The target is BAR domain-containing protein from *Araneus ventricosus*; the sequence may be one domain of it.

Target sequence: MSKSVLNKKKSLKGNVNKIKDKVKDKLNDAEIQLYSKKCEQFSEDLSKIFDNILANCEDAETDKFIEEQLSIQEDIDEIWLSIHSQLIKPNSDTMSQHSNGENVKLLKLSLPSFNGNIQDAYLQTLP

Starting binder: MAELTPLEKRIQRNIELFEEFKRKFPDGPEKQAKYAAALLERIEEIMKSPEFKARLAAEKAAAQ

Predicted complex (target, then binder):
Amino acid sequence: MSKSVLNKKKSLKGNVNKIKDKVKDKLNDAEIQLYSKKCEQFSEDLSKIFDNILANCEDAETDKFIEEQLSIQEDIDEIWLSIHSQLIKPNSDTMSQHSNGENVKLLKLSLPSFNGNIQDAYLQTLP
Amino acid sequence: MAELTPLEKRIQRNIELFEEFKRKFPDGPEKQAKYAAALLERIEEIMKSPEFKARLAAEKAAAQ
Repeated sequence: MSKSVLNKKKSLKGNVNKIKDKVKDKLNDAEIQLYSKKCEQFSEDLSKIFDNILANCEDAETDKFIEEQLSIQEDIDEIWLSIHSQLIKPNSDTMSQHSNGENVKLLKLSLPSFNGNIQDAYLQTLP
Repeated sequence: MAELTPLEKRIQRNIELFEEFKRKFPDGPEKQAKYAAALLERIEEIMKSPEFKARLAAEKAAAQ
């Protein structure tokens, strides 16, 4: 496995942790935009890094790297959660007026199909 | 764009991750299954959470 990929993983994890600490505080508008863009970049970098790791790792390492990838993704999602909660102004009724129902409907339609595909792949791992 | 709750965005992200993983590793059914199992477990935890259940209850109330 390339040392360069492992170094990129360590750098990404450090950058994610740094931003995760920063978003615990109240952010101004410029910081919200900056950290939103960084979350998108972090997610893309994480996927590229772990695609390489998972392609080159030994079978015995697969579970630990999958868990590590998903743990870092959850950290990125928590940054997004913090930013999103600060984007929601006290006047949030405008944002939820009609698009809120459509978002929930789209998610519900996606969830049954997604779960079926994942469940099929999961069943292949049972003894 | 349409705004999903943070929990819904995490579910959508997991769906996207699995779809990309299948495309990138088409020859690895064992790795795909392990990845899917980890994602499914996390999605199920989100769907069982009080926050997600409250969201669904709010949806049912709005639909009346």

Every structure and every ranking below comes from a computational model that judges predicted interfaces; none of it has been measured.

The starting binder is the first current lead, and each candidate is compared with the lead of its moment. The first candidate carries A38I/K53R/K60R. A38 sits in the binder's helix 2, K53 and K60 in helix 3. Does a larger greasy side chain at 38, with two lysines swapped for arginines, help?

Result: this candidate ranks lower, and the lead stays as it is. In the lead, A38 only grazes target residues I66, E67 and L70, while K53 and K60 have no lasting contact. No reliable pose is predicted for the candidate, so the contacts don't show which substitution costs it.

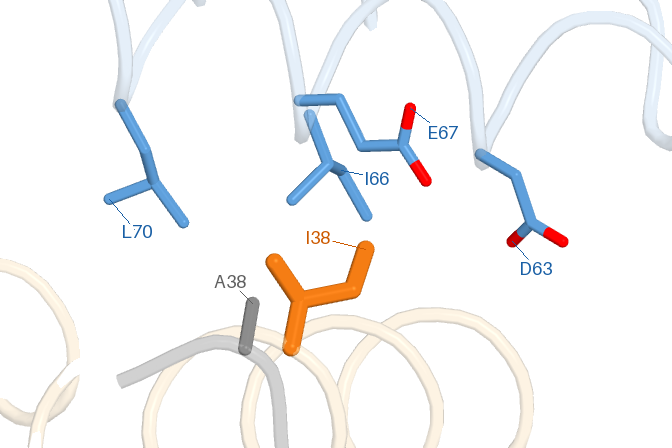
Close-up of A38I, with the old side chain in gray, the new one in orange and target residues D63, I66, E67 and L70 in blue. The close-ups each come from a single predicted structure, whose polar contacts are dashed; the description keeps to bonds found in a majority of the models.

The next candidate is K9Q/F25V/E59A. K9 lies in helix 1, F25 in the loop after it, and E59 in helix 3. Can the binder give up an aromatic ring and two charges?

Result: the trio is computed to be unfavorable, and the lead is kept. F25 rests against the target's D51, L54 and A55, and E59 forms a salt bridge with the target's K108. K9 touches nothing steadily. The model finds no dependable pose for the candidate; a likely reason is that valine is too small to fill the place of phenylalanine, and alanine cannot pair with K108.

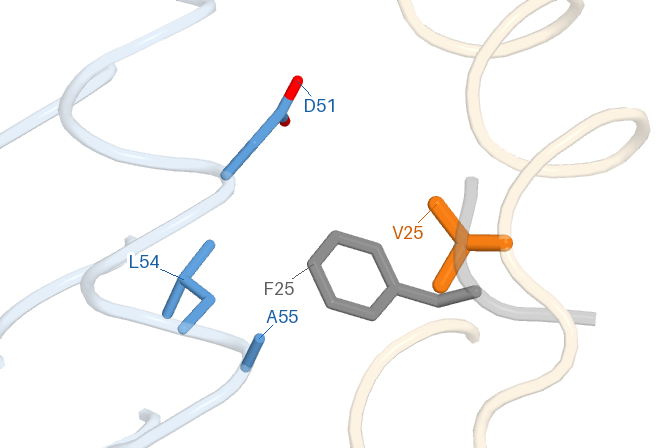
Close-up of F25V, laid onto the earlier design's pose, with target residues D51, L54 and A55.

Now consider F21I/R42N/E59Y, which changes one residue in each of the binder's three helices. Is a branched aliphatic at 21 enough, and can 42 and 59 do without their charges?

Result: predicted affinity is far lower, so the lead does not change. The lead's F21 sits on the target's L54, R42 forms salt bridges with E67 and E74, and E59 pairs with K108. Asparagine and tyrosine carry no charge to replace those pairings, which probably contributes. The candidate has no trustworthy pose, and the three effects cannot be separated.

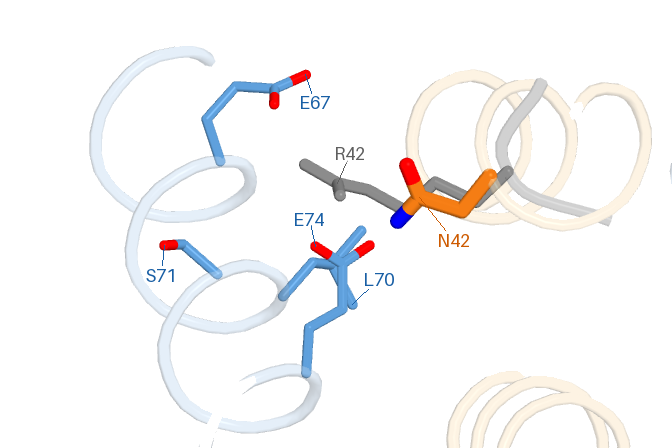
Close-up of R42N, laid onto the earlier design's pose, with target residues E67, L70, S71 and E74.

All the substitutions in K31I/L40Q/R42F fall in helix 2. Two charged residues become greasy and one greasy residue becomes polar. Does the helix tolerate the exchange?

Result: it scores far below the current lead, which stays in place. In the lead, K31's side chain hydrogen-bonds to the backbone of the target's L54, R42 bridges E67 and E74, and L40 lies against I118 and Q119. Isoleucine and phenylalanine can make neither the hydrogen bond nor the salt bridges, a plausible part of the loss. Again there is no pose to rely on for the new contacts.

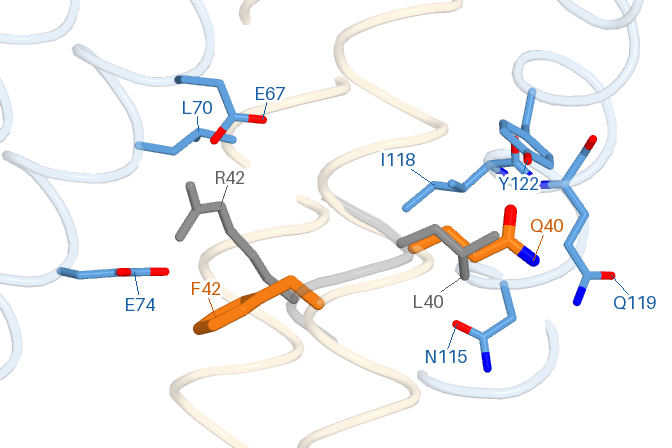
Close-up of R42F and L40Q, laid onto the earlier design's pose, with target residues E67, L70, E74, N115, I118, Q119 and Y122.

The candidate K9Y/K24F/I43A puts aromatic rings at two lysine positions in helix 1 and trims an isoleucine in helix 2. Would the rings make up for the lost charge?

Result: the combination is predicted to be strongly damaging, and the lead is unchanged. K24 forms a salt bridge with the target's D51 and a hydrogen bond to S47, while I43 rests on F114. Phenylalanine cannot answer D51's negative charge, which may explain some of the drop. With no confident model of the candidate, the share owed to each substitution stays unknown.

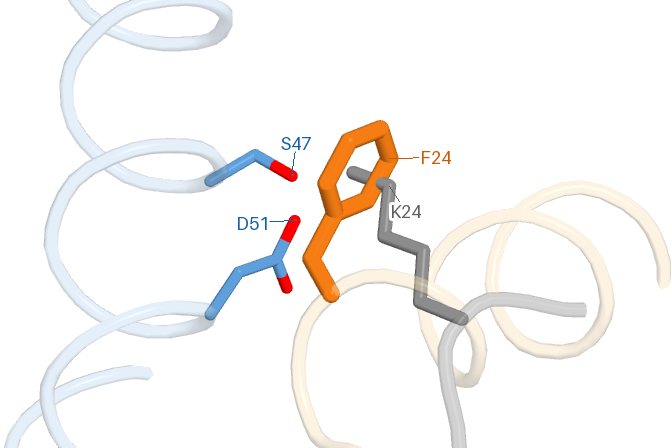
Close-up of K24F, laid onto the earlier design's pose, with target residues S47 and D51.

In Y35F/A38I/L39A, three neighbors in helix 2 change: one loses a hydroxyl, one grows and one shrinks. A38I returns here in different company. What happens?

Result: this trio ranks higher and becomes the current lead. Y35 had touched the target's I66 and Q69 and hydrogen-bonded to Q69; F35 gives up that bond and lies against I66 and L70 instead. I38 now reaches D63, I66 and E67, where A38 made only slight contact, and A39 keeps just a light touch on L70. The gain may come from more greasy surface being buried around I66, though the three substitutions are not tested apart.

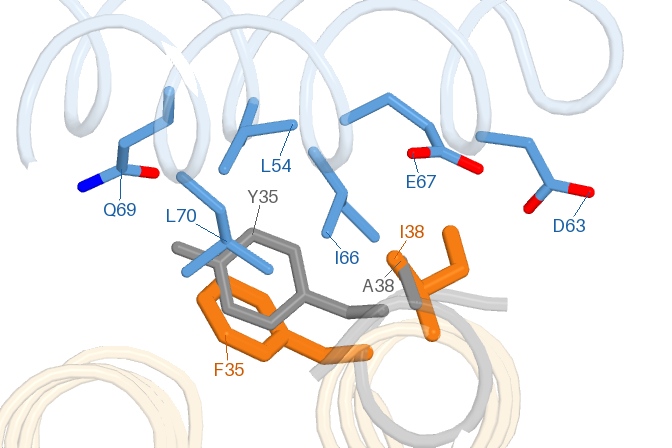
Close-up of Y35F and A38I, with target residues L54, D63, I66, E67, Q69 and L70.

On this lead, the candidate G28R/K53R/K60R adds an arginine in the loop between helices 1 and 2 and brings back the two lysine-to-arginine exchanges in helix 3. Is the extra side chain welcome?

Result: the set is computed to be favorable, and all three substitutions are carried forward. G28 had no steady contact; R28's side chain hydrogen-bonds to the backbone of the target's A55. R53 and R60 find no lasting partner. The binder also settles differently, and K34 gains a salt bridge with D63. R28's new bond probably helps, but the shift in pose clouds the credit.

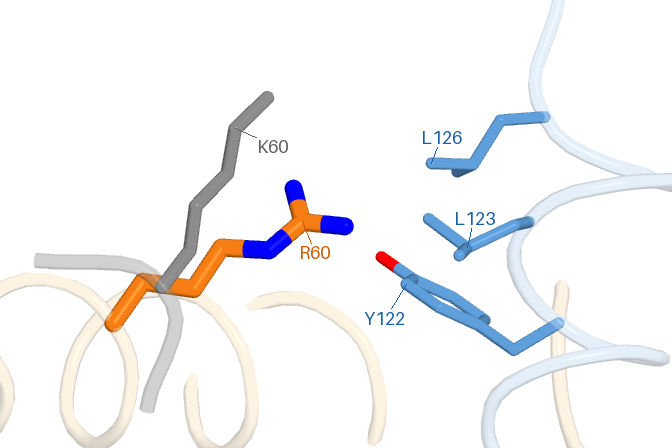
Close-up of K60R, with the old binder laid onto the new pose, and target residues Y122, L123 and L126.

K9W/I11V/K24Q works entirely within helix 1. It adds a large ring at 9, trims 11 and removes the charge at 24. Is that a good trade?

Result: predicted affinity is far lower, and the lead holds. W9 does gain contact with the target's D77 and W80 while keeping L81. But V11 loses the hold that I11 had on F114 and I118, and Q24 still touches D51 without its salt bridge or the bond to S47. K34's salt bridge with D63 goes too. The likeliest reading is that the new ring does not repay the lost charge pairing.

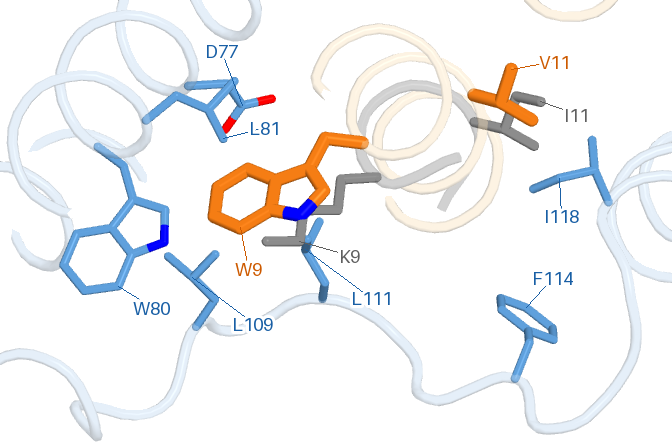
Close-up of K9W and I11V, with target residues D77, W80, L81, L109, L111, F114 and I118.

The next candidate, R10Q/L40Q/I46R/E59Q, takes a positive charge out of helix 1 and puts one into helix 2, with glutamines at 40 in helix 2 and 59 in helix 3. Does moving the charge pay?

Result: the four together are predicted to be advantageous and join the current lead. R10 had held the target's E74 by a salt bridge. Q10's side chain now hydrogen-bonds to the backbone of E74 and to E78, while R46 takes over the salt bridge with E74. Q40 and Q59 make only light contact. The acidic E74 therefore keeps a positive partner and E78 gains a polar one, which may underlie the improvement.

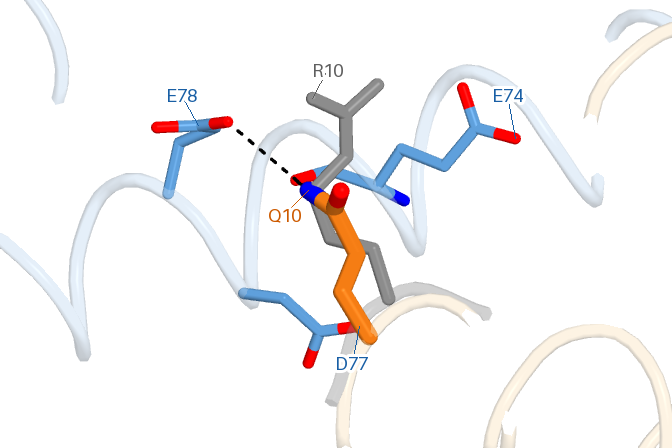
Close-up of R10Q, with the old binder laid onto the new pose, and target residues E74, D77 and E78.

M1A/N14H/K31L changes the tail, the middle of helix 1 and the start of helix 2. Could leucine serve at 31, where isoleucine has already been tried?

Result: it ranks far lower, and the lead remains. K31's side chain had hydrogen-bonded to the backbone of the target's L54 and C57; L31 keeps only the contact with T62. H14 has a looser hold than N14 had on L70, and Q10 loses its bonds to E74 and E78. Leucine's lack of a polar group is a reasonable partial explanation. Residue 1 touches nothing either way.

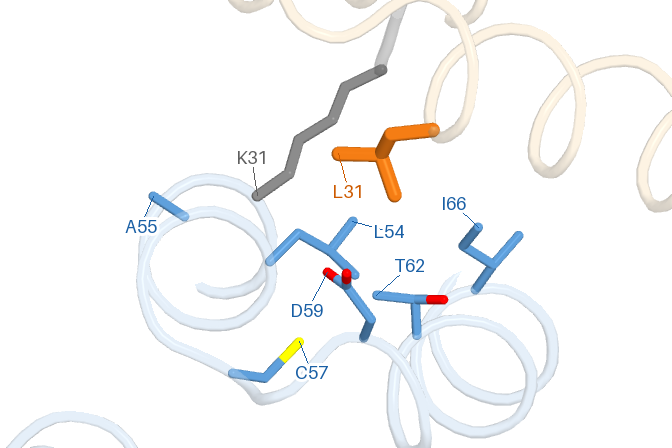
Close-up of K31L, with target residues L54, A55, C57, D59, T62 and I66.

In F21L/F25M/R42G/R60L, two aromatic residues become aliphatic, and two arginines lose their charge. Can flexible greasy side chains stand in for the rings?

Result: the candidate scores far below the lead, which is retained. F21 sits on the target's L54, F25 on D51 and A55, R42 bridges E67 and E74, and R60 lies against L126. Glycine has no side chain with which to pair those acids, so R42G probably hurts. No credible pose emerges, and the rest of the loss cannot be divided.

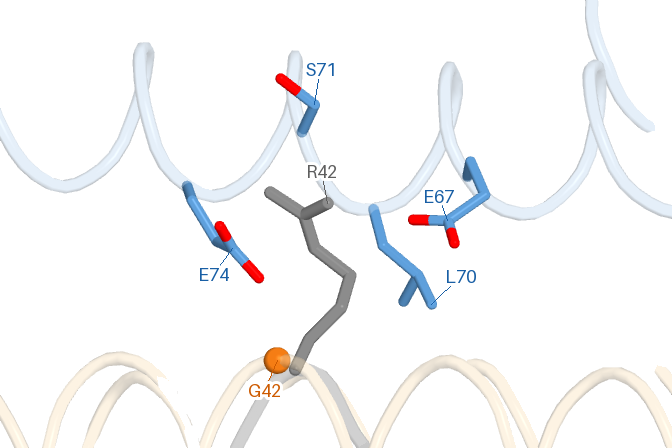
Close-up of R42G, laid onto the earlier design's pose, with target residues E67, L70, S71 and E74.

M1S/A2P/K9Q alters two tail residues and one in helix 1. K9Q was part of an earlier candidate too. Does it fare differently here?

Result: this version ranks higher and becomes the current lead. None of the three positions has a steady contact with the target before or after, although the binder's pose shifts. The contacts do not explain the gain.

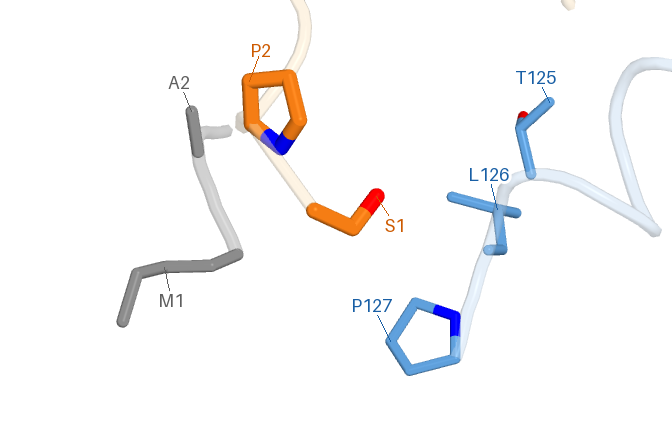
Close-up of M1S and A2P, with the old binder laid onto the new pose, and target residues T125, L126 and P127.

K24R/Q40S/E51P keeps the charge at 24, shortens the polar residue at 40 in helix 2, and places a proline at 51 in helix 3. Is arginine as good as lysine?

Result: the trio is computed to be very unfavorable, and the lead stays. R24 preserves the salt bridge with the target's D51 but not the hydrogen bond to S47. S40 no longer rests on F114, perhaps because serine is smaller, and L7 loses L81. Residue 51 has no contact in either case. Charge alone at 24 does not rescue this combination.

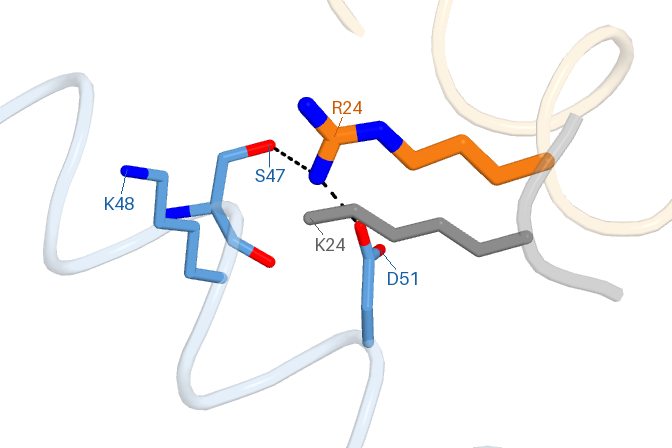
Close-up of K24R, with target residues S47, K48 and D51.

L17F/Q40M/F52L enlarges a greasy residue in helix 1, makes 40 greasy, and swaps a ring for leucine in helix 3. Does more greasy surface help?

Result: predicted affinity drops far below the lead's, so nothing is carried forward. F17 touches the same target residues as L17, L70 and Q73. M40 leaves F114 for faint contact with I118 and Y122, and contacts elsewhere go: L7 with L81, N14 with L70, and Q10's bond to E78. The bulkier F17 may disturb its surroundings, but this is uncertain.

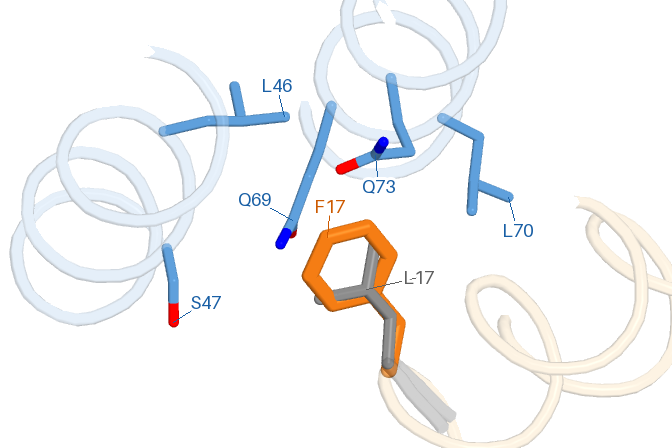
Close-up of L17F, with the old binder laid onto the new pose, and target residues L46, S47, Q69, L70 and Q73.

F21M/Q40F/R46W replaces one ring in helix 1 and adds two in helix 2, one of them in place of an arginine. Will aromatics do better at 40 and 46?

Result: the substitutions are predicted to be severely damaging together, and the lead is kept. M21 still meets the target's L54, and F40 trades F114 for Y122. W46 loses the salt bridge with E74 and only brushes L81, while Q10's hydrogen bonds to E74 and E78 disappear. An uncharged ring cannot replace arginine's pairing with E74, a likely contributor.

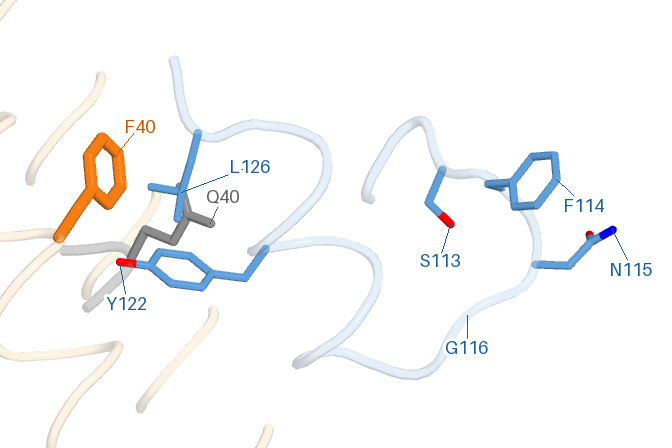
Close-up of Q40F, with target residues S113, F114, N115, G116, Y122 and L126.

I15V/E41K/L56N trims helix 1, reverses a charge in helix 2 and adds a polar residue in helix 3. What does the reversal do?

Result: the candidate ranks about level with the lead, which is not replaced. V15 moves from the target's F114 to L111. E41 had sat near E67, like charge beside like; K41 forms a salt bridge with it. Residue 56 touches nothing. The trio is predicted to be tolerated, and a gain at 41 may be offset elsewhere, though the contacts cannot settle that.

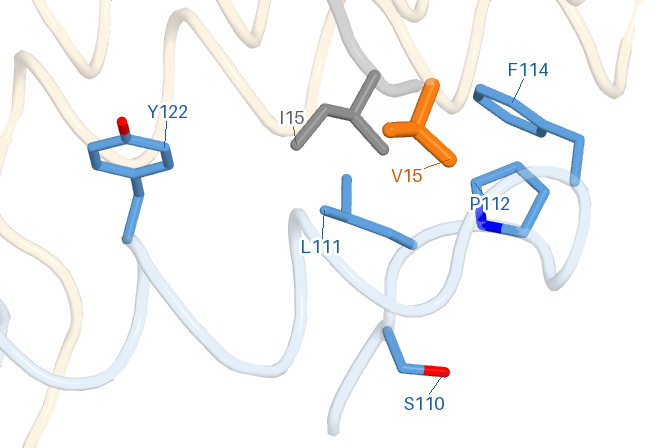
Close-up of I15V, with target residues S110, L111, P112, F114 and Y122.

L7M/K24N/K34Y changes two helix 1 residues and turns a helix 2 lysine into tyrosine. Can polar, uncharged groups replace the two lysines?

Result: it is computed to be far less favorable, and the lead stands. N24 keeps a hydrogen bond to the target's D51 but no salt bridge. Y34 gains a bond to E67 and contact with I66, yet loses K34's salt bridge with D63 and its bond to the backbone of D59. M7 lets go of L81. The loss of two positive charges facing acids probably matters.

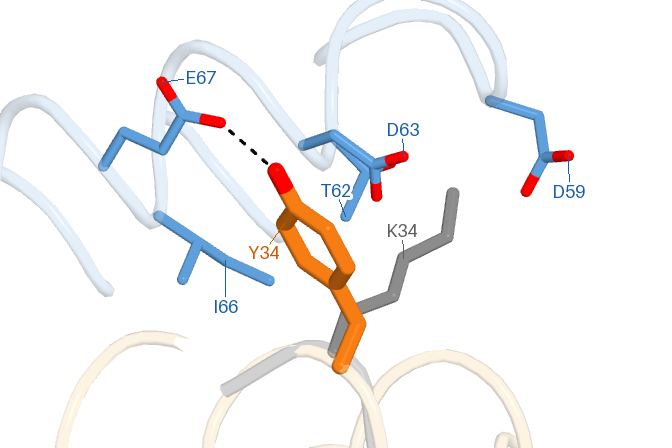
Close-up of K34Y, with target residues D59, T62, D63, I66 and E67.

S1V/I11G/I38S makes the tail greasier and strips bulk from helices 1 and 2. Is the isoleucine at 38 needed?

Result: this candidate scores far below the lead, which again survives. I38 had covered the target's D63, I66 and E67; S38 is left with a hydrogen bond to E67. G11 makes only passing contact, and Q10's bonds to E74 and E78 are lost. Serine is too small and polar to cover I66 as isoleucine does, a probable part of the fall, but I11G may share the blame.

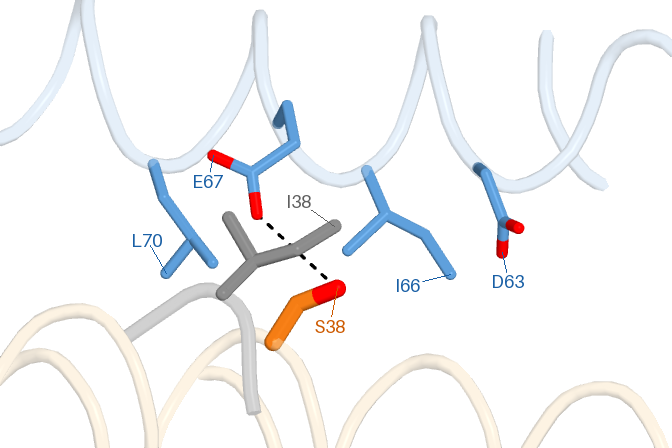
Close-up of I38S, with target residues D63, I66, E67 and L70.

The overall best is therefore the lead set by M1S/A2P/K9Q, which also carries every substitution accepted before it. It ranks far above the starting binder, and its interface is predicted with confidence.

Final binder: SPELTPLEQQIQRNIELFEEFKRKFPDRPEKQAKFAAIAQERIEERMKSPEFRARLAAQRAAAQ

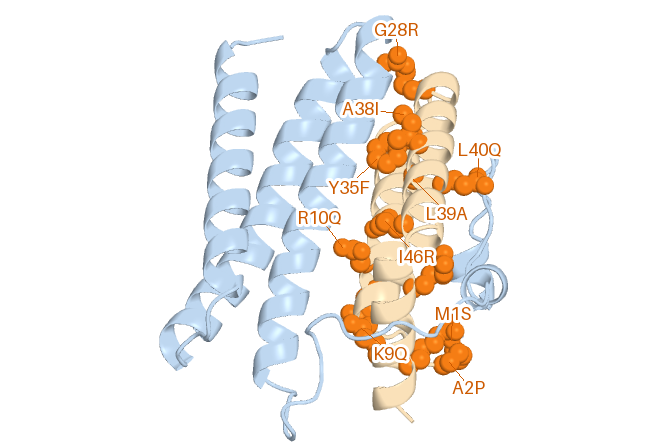
The whole final complex, with the target in pale blue, the binder in pale orange and the side chains that differ from the start as orange spheres.

What the predictions favor is a binder that sets positive side chains against the target's acids and greasy ones against the patches between them. Lysine at binder position 24 faces D51 and S47, and phenylalanine, glutamine, arginine and asparagine all appear there in far weaker candidates. Arginine at 42 pairs with E67 and E74; asparagine, phenylalanine and glycine fare no better. Lysine at 31 reaches the backbone of L54, which isoleucine and leucine cannot do. Lysine at 34 and arginine at 46 serve D63 and E74. These substitutions always came in company, so the pattern is suggestive, not proven.

For the greasy contacts, phenylalanine is favored at 21, against L54, and at 25, against D51 and A55; every aliphatic replacement tried belongs to a lower-ranked candidate. Phenylalanine at 35 and isoleucine at 38 cover I66, although A38I also appears in one weaker combination. Position 15 seems more forgiving, since valine is tolerated there alongside two other changes.

Glutamine suits position 10, where it bonds with E74 and E78, and it is the best choice so far at 40, near F114, although it too appears in one failed combination. The predictions advise against removing positive charge opposite D51, D63, E67 or E74, and against assuming that an added ring will make up for it. Positions without steady contacts, such as 1, 2 and 9, can still accompany a change in rank, so a contact map alone is an incomplete guide.